User: The target is a bacterial phage integrase N-terminal SAM-like domain-containing protein.

Target sequence: MTSLRQQMTDEMQLRGLASRTQQSYLNAVRQLAEYYHKPPDQISEEELRAYFLHLMKEKQLSPSSCRVAHYAIRFLYVHTLGQRWPDGLVVRPQMSIYTL

Starting nanobody, numbered sequentially: QVQLQESGGGLVQAGGSLRLSCAASGSISGITRMGWYRQAPGKEREFVATISSNGGINYADSVKGRFTISRDNAKNTVYLQMNSLKPEDTAVYYCAVLVLVGGSPWDLARYWGQGTQVTVSS

Predicted starting complex, target first:
Amino acid sequence: MTSLRQQMTDEMQLRGLASRTQQSYLNAVRQLAEYYHKPPDQISEEELRAYFLHLMKEKQLSPSSCRVAHYAIRFLYVHTLGQRWPDGLVVRPQMSIYTL
Amino acid sequence: QVQLQESGGGLVQAGGSLRLSCAASGSISGITRMGWYRQAPGKEREFVATISSNGGINYADSVKGRFTISRDNAKNTVYLQMNSLKPEDTAVYYCAVLVLVGGSPWDLARYWGQGTQVTVSS
Repeated sequence: MTSLRQQMTDEMQLRGLASRTQQSYLNAVRQLAEYYHKPPDQISEEELRAYFLHLMKEKQLSPSSCRVAHYAIRFLYVHTLGQRWPDGLVVRPQMSIYTL
Repeated sequence: QVQLQESGGGLVQAGGSLRLSCAASGSISGITRMGWYRQAPGKEREFVATISSNGGINYADSVKGRFTISRDNAKNTVYLQMNSLKPEDTAVYYCAVLVLVGGSPWDLARYWGQGTQVTVSS
């Protein structure tokens, strides 16, 4: 048994992420889980899309802040859980996740 | 604590089928997701399939259309039906579960089974 939060932290440290970035990623995942009141691994692709739209449209976060949230959640799925990232949530080099 | 018991591995010819089972016991009420990962000799462990307690399913691209994950909630058991098996599917297959272990929805822990060997001969 290993804590998922600790596994994510270990993966970020192995990849050389700065301490402040690690805190931002863990906070982004926590905010997602609290927004839906459910464990982050139970949140659907449709819910993730709606969440990213919520960050842009309702919270009006900057594009860079939205990218941090997107990368943090993707990091949980791909590098921590080892799961496939949803095709509809592909990160683009210069554009937000909203241009699918 | 959660205990996992895998079964159903074995030797099969290419094109054949196997069905893996993983039964969870112990403190199982908090399980949020069950699934399968595999590791071939000399390679990193890779994702195969997961199913959430809410029924959400995710497959690796390499197995989509050939493998089917399902669960029997009454038996706390997850299954992997593997059809059209190929030699590259040869690996130790591990059952894994995520369990909510605290008051915060972020308080998750992962448990692993001991693994079951699947060998696909040509």

Model: All structures and binding effects here are computed predictions, not experimental measurements.

User: Is asparagine in place of the binder's Gly56 a good or bad idea for binding?

Model: Neither, really: predicted binding holds about steady. Neither residue makes a lasting target contact from this CDR2 position, and the starting sequence remains the working design.

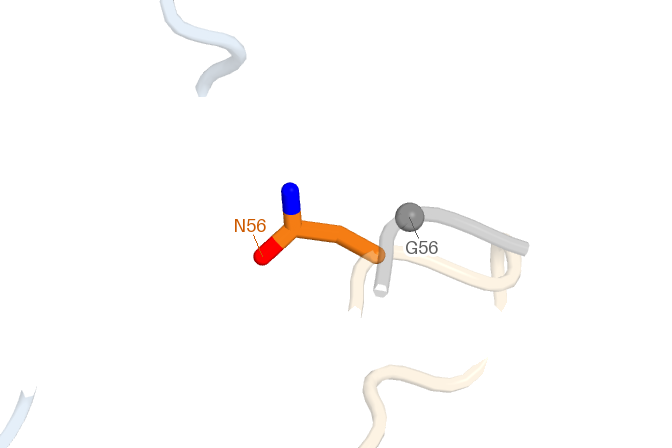
Asparagine in place of Gly56, with no target residue near enough to draw; close-ups show old side chains gray, new ones orange and target residues blue. Throughout, dashed lines are the polar contacts of just the one model drawn; some don't hold up in repeat predictions, and the text doesn't count them.

User: What does valine in place of Leu98, in CDR3, do to binding strength?

Model: Predicted strength increases, and valine is kept. Leucine rests against target Leu4, Asp41 and Leu81, while valine reaches only Leu4. Elsewhere, binder Arg33 and Thr50 gain contacts with target Gln83 and binder Arg110 with target Leu4, though binder Pro105 loses target Lys38 and Pro39. The smaller side chain may let the interface settle differently.

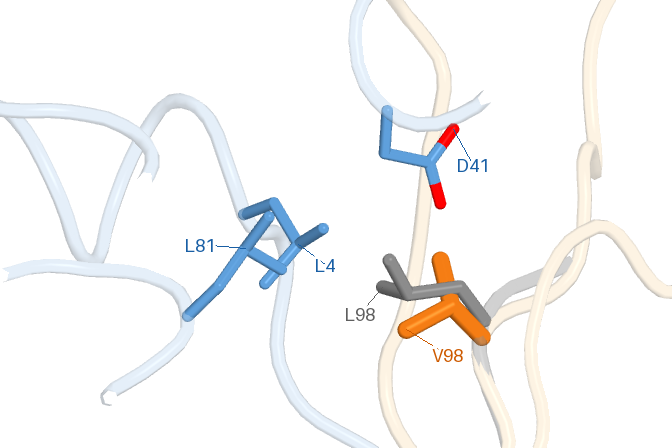
Valine in place of Leu98, with target Leu4, Asp41 and Leu81.

User: Does tyrosine in place of CDR2's Asn58 undermine what the working design does well?

Model: Yes, predicted binding falls sharply, so asparagine stays. It hydrogen-bonds to the backbone of target Arg84. With tyrosine the complex cannot be modelled reliably, leaving the cause uncertain.

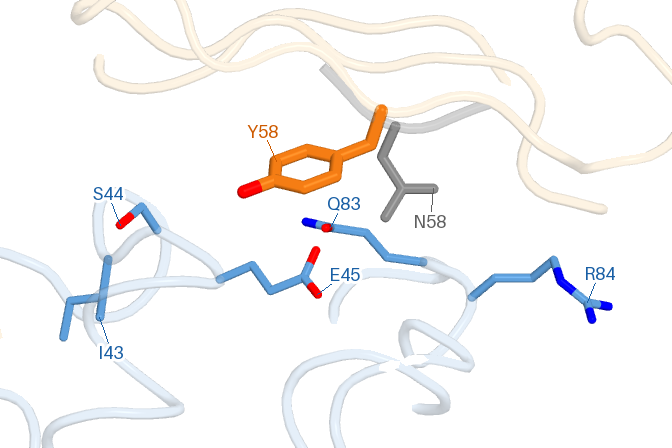
Tyrosine in place of Asn58, near target Gln83 and Arg84.

User: Is complex formation favored or disfavored by threonine in place of CDR2's Ser52?

Model: Strongly disfavored in the prediction, and it is dropped. Serine has no stable target contact and the candidate has no trustworthy binding arrangement, so contacts offer no explanation.

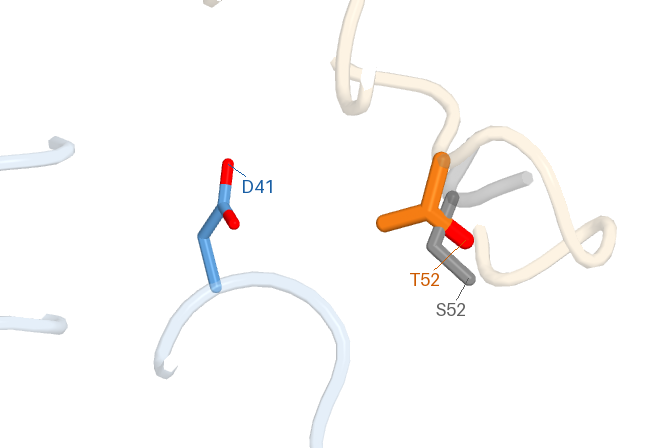
Threonine in place of Ser52, near target Asp41.

User: Tyrosine in place of CDR3's Pro105: good idea or bad?

Model: Good idea: predicted affinity rises, and tyrosine joins the working design. Proline touches only target Ala33. Tyrosine keeps that contact, spreads across target His37, Lys38 and Pro39, and hydrogen-bonds to the His37 backbone. Its broad ring and polar tip seem suited to this helix-to-loop surface.

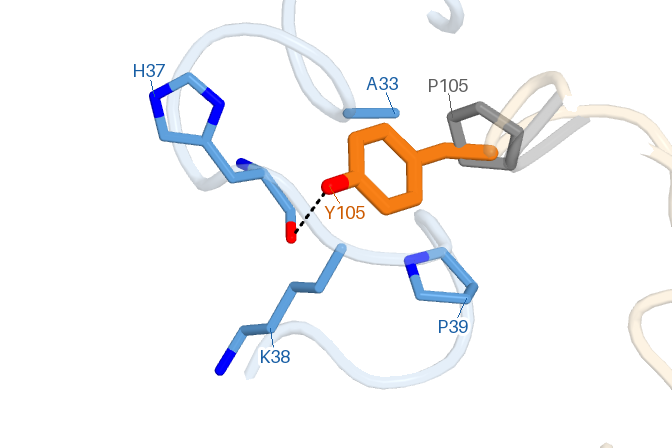
Tyrosine in place of Pro105, with target Ala33, His37, Lys38 and Pro39.

User: How do tyrosine in place of Asn58 and leucine in place of CDR3's Arg110 together affect binding strength?

Model: Predicted strength increases, and both carry forward. Tyr58 trades the hydrogen bond to target Arg84 for packing against target Gln83. Leu110 keeps the backbone bond to target Thr2 but gives up arginine's contact with target Leu4 and its hydrogen bonds to Gln7, Thr80 and Leu81. Framework Tyr37 now leans on that leucine at target position 81. Neither substitution can be credited alone, and tyrosine's earlier result suggests its surroundings matter.

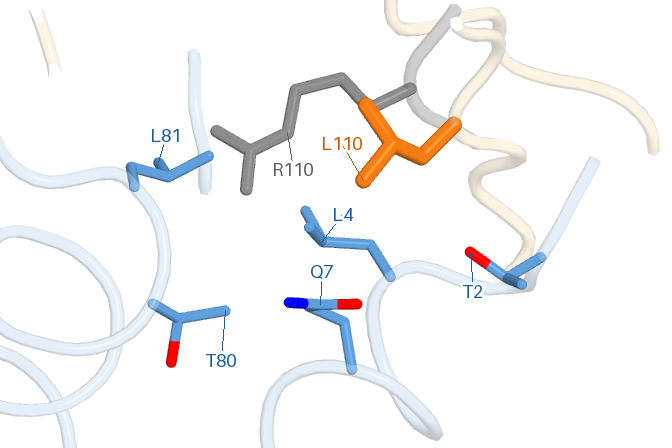
Leucine in place of Arg110, with target Thr2, Leu4, Gln7, Thr80 and Leu81.

User: Does histidine in place of the binder's Tyr105 undermine the working design?

Model: Yes, predicted binding is far weaker, so tyrosine stays. Histidine keeps the hydrogen bond and the contacts with target His37, Lys38 and Pro39, but loses Ala33. Binder Arg33 gains packing against target Asp41. The smaller ring may cover too little, though the contacts change modestly for such a fall.

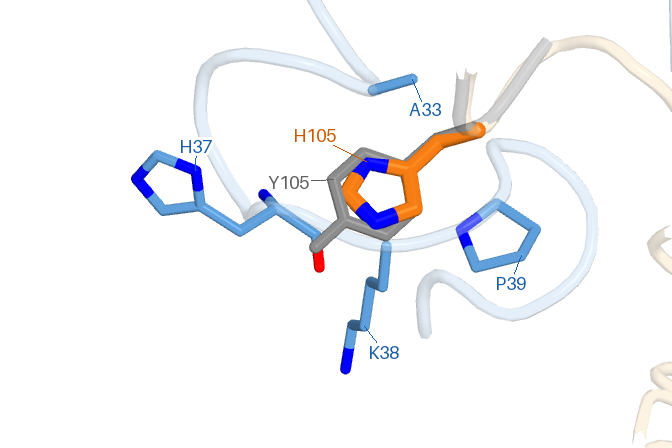
Histidine in place of Tyr105, with target Ala33, His37, Lys38 and Pro39.

User: On the current working design, does asparagine in place of Gly56 favor complex formation?

Model: The prediction disfavors it, and glycine stays. Asparagine grazes target Gln42 and Ser44, where glycine makes no contact. Binder Trp106 gains a hydrogen bond to target Leu26, binder Arg33 packs against target Asp41, and binder Lys64 no longer sits near the like-charged target Arg84. These apparently helpful changes do not explain the decline.

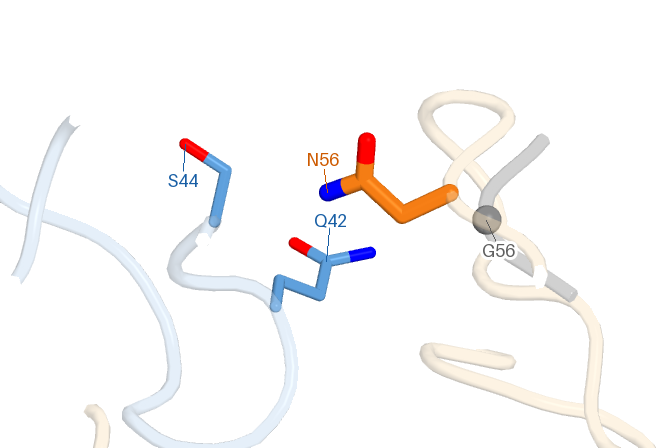
Asparagine in place of Gly56, with target Gln42 and Ser44.

User: Is phenylalanine in place of CDR1's Ile31 a good idea?

Model: Bad idea: predicted binding drops steeply, and it is discarded. Isoleucine has no persistent target contact, and phenylalanine only brushes target Gln42. The ring might disturb the binder's loop, but the contacts do not show that.

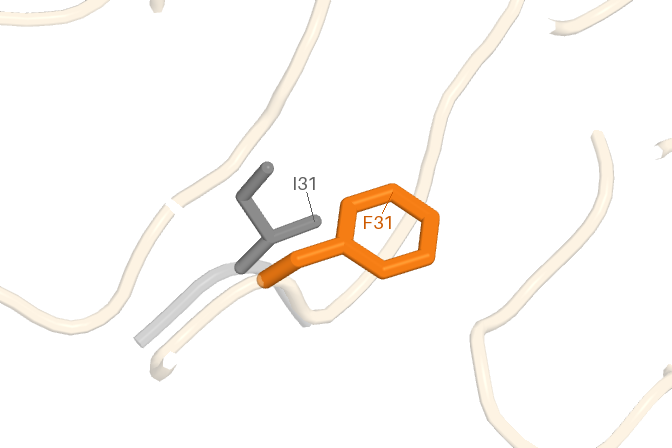
Phenylalanine in place of Ile31, with no target residue near enough to draw.

User: What impact does threonine in place of the binder's Ser52 have now?

Model: Predicted binding strength increases, and threonine is adopted. A faint contact with target Gln42 gives way to one with Asp41, too little to explain the gain. The same substitution fared very badly earlier, so its effect appears to depend on the intervening changes.

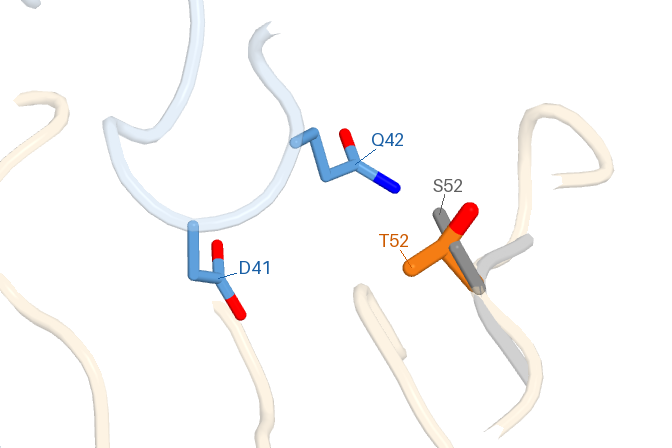
Threonine in place of Ser52, with target Asp41 and Gln42.

User: Does lysine in place of the binder's Val98 undermine the working design?

Model: Yes, severely, by prediction, so valine remains. It lightly touches target Leu4 and Asp41, whereas lysine yields no dependable complex. A long, charged side chain probably fits poorly here despite the nearby acid, consistent with valine outperforming leucine.

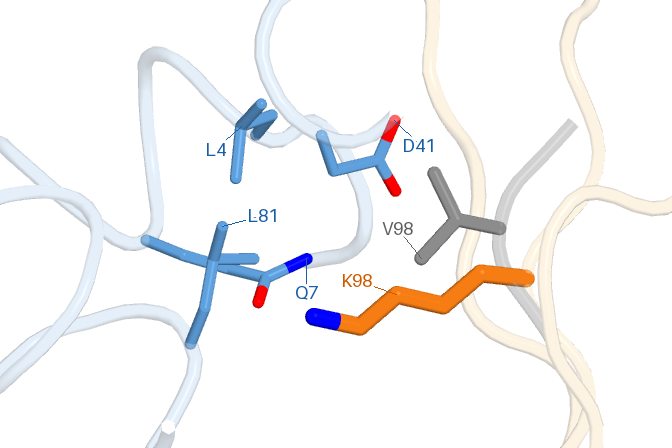
Lysine in place of Val98, near target Leu4, Gln7, Asp41 and Leu81.

User: Is the complex favored or disfavored by proline in place of the binder's Leu110?

Model: Heavily disfavored in the model, and leucine stays. No reliable arrangement emerges. Both arginine and leucine bond through their backbone to target Thr2, and proline, which lacks an amide hydrogen and restricts the backbone, may break that pairing.

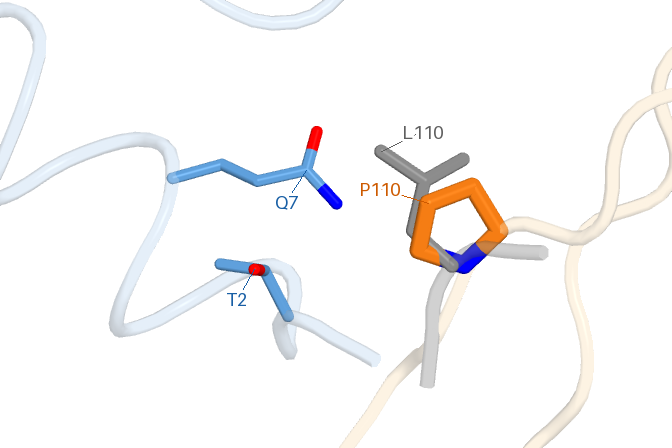
Proline in place of Leu110, near target Thr2 and Gln7.

User: Good or bad idea: isoleucine in place of CDR2's Thr50?

Model: Bad idea: predicted affinity drops, so threonine is retained. Both only skim target Gln83, so the contacts reveal little. A small polar side chain may be more comfortable beside that glutamine.

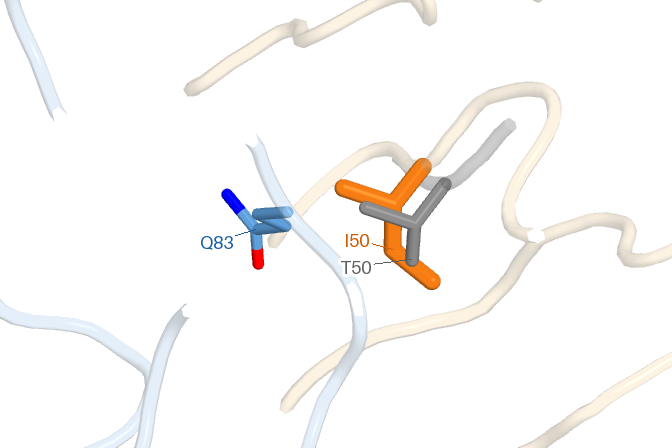
Isoleucine in place of Thr50, with target Gln83.

User: How does binding strength respond to arginine in place of Val98 plus phenylalanine in place of Trp106, both in CDR3?

Model: Predicted strength decreases greatly, and neither is kept. Valine's contacts are light, but tryptophan nestles among target Leu4, Arg5, Met8, Val29, Arg30, Pro40 and Leu76. The candidate cannot be placed with confidence. Phenylalanine might underfill that pocket, but the lysine result suggests arginine alone could be responsible.

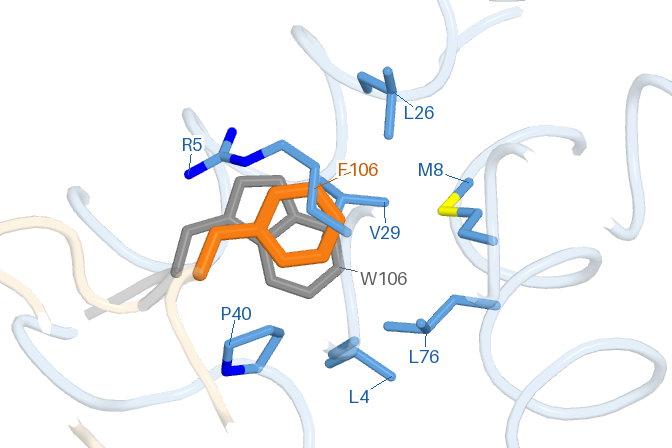
Phenylalanine in place of Trp106, near target Leu4, Met8, Val29, Pro40 and Leu76.

User: Does isoleucine in place of CDR3's Leu108 undermine the working design?

Model: Yes, expected binding falls a long way, and leucine stays. It fits against target Leu4, Pro39 and Pro40 and pairs its backbone with that of Leu4. Isoleucine gives no credible complex, perhaps because branching nearer the backbone spoils this fit.

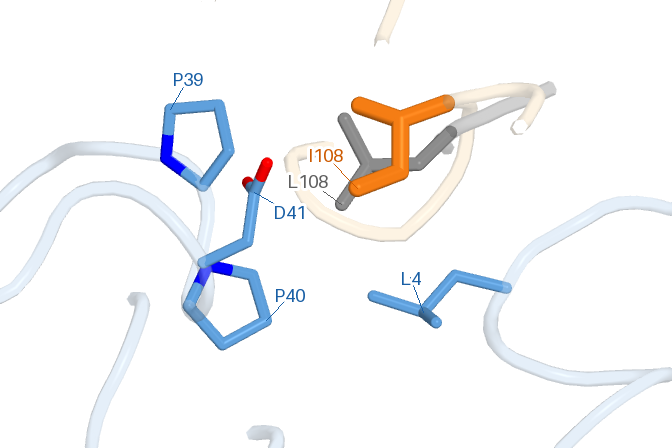
Isoleucine in place of Leu108, near target Leu4, Pro39 and Pro40.

User: Is complex formation favored by phenylalanine in place of the binder's Tyr105?

Model: It is predicted to be strongly disfavored, so tyrosine remains. The binder sits differently, with the ring against target Ala33, Glu34 and His37, and without the hydrogen bond or the Lys38 and Pro39 contacts. Since histidine keeps the bond and also fares badly, both tyrosine's reach and its hydroxyl probably matter.

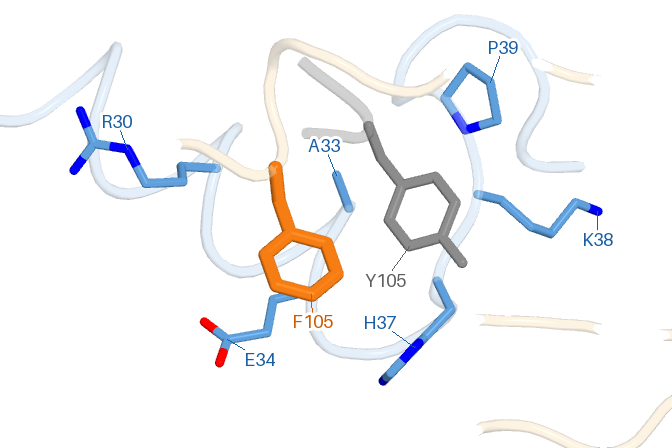
Phenylalanine in place of Tyr105, near target Ala33, Glu34, His37, Lys38 and Pro39.

User: Which design comes out best overall?

Model: The one combining Thr52, Tyr58, Val98, Tyr105 and Leu110. It is predicted to bind far better than the start, with a confidently modelled interface.

Final sequence: QVQLQESGGGLVQAGGSLRLSCAASGSISGITRMGWYRQAPGKEREFVATITSNGGIYYADSVKGRFTISRDNAKNTVYLQMNSLKPEDTAVYYCAVVVLVGGSYWDLALYWGQGTQVTVSS

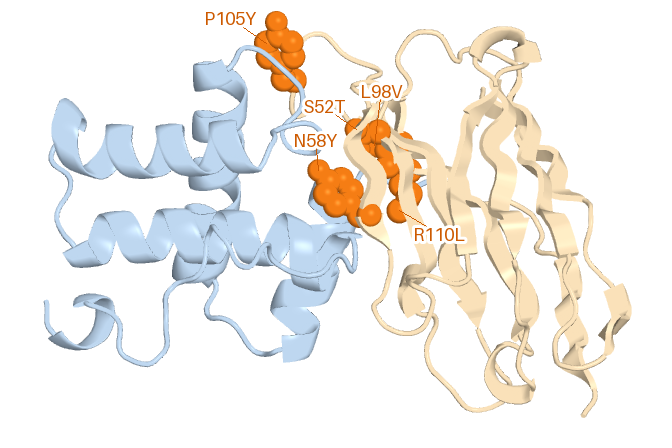
The final complex, with the target pale blue, the binder pale orange and changed side chains as orange spheres.

User: What does this target want from a binder?

Model: The predictions favor a largely hydrophobic CDR3: Trp106 in the pocket around target Leu4, Met8 and Val29, Leu108 against target Leu4, Pro39 and Pro40, Tyr105 across target Ala33 and His37 to Pro39, and compact valine at 98. Binder positions 108 and 110 supply backbone hydrogen bonds to the target's N-terminal stretch.

Around this core, binder Arg33, Asp61 and Asp107 form salt bridges with target Asp41, Arg84 and Arg5, respectively. Binder Thr32 hydrogen-bonds to target Asp41 and Gln42, while binder Tyr37, Phe47 and Tyr58 cover target Leu81 to Gln83.

In the binder, the predictions argue against long positive side chains at 98, proline at 110, histidine or phenylalanine at 105, isoleucine at 50 or 108, phenylalanine at 31 and asparagine at 56. They favor Thr52 and Tyr58 only alongside other substitutions.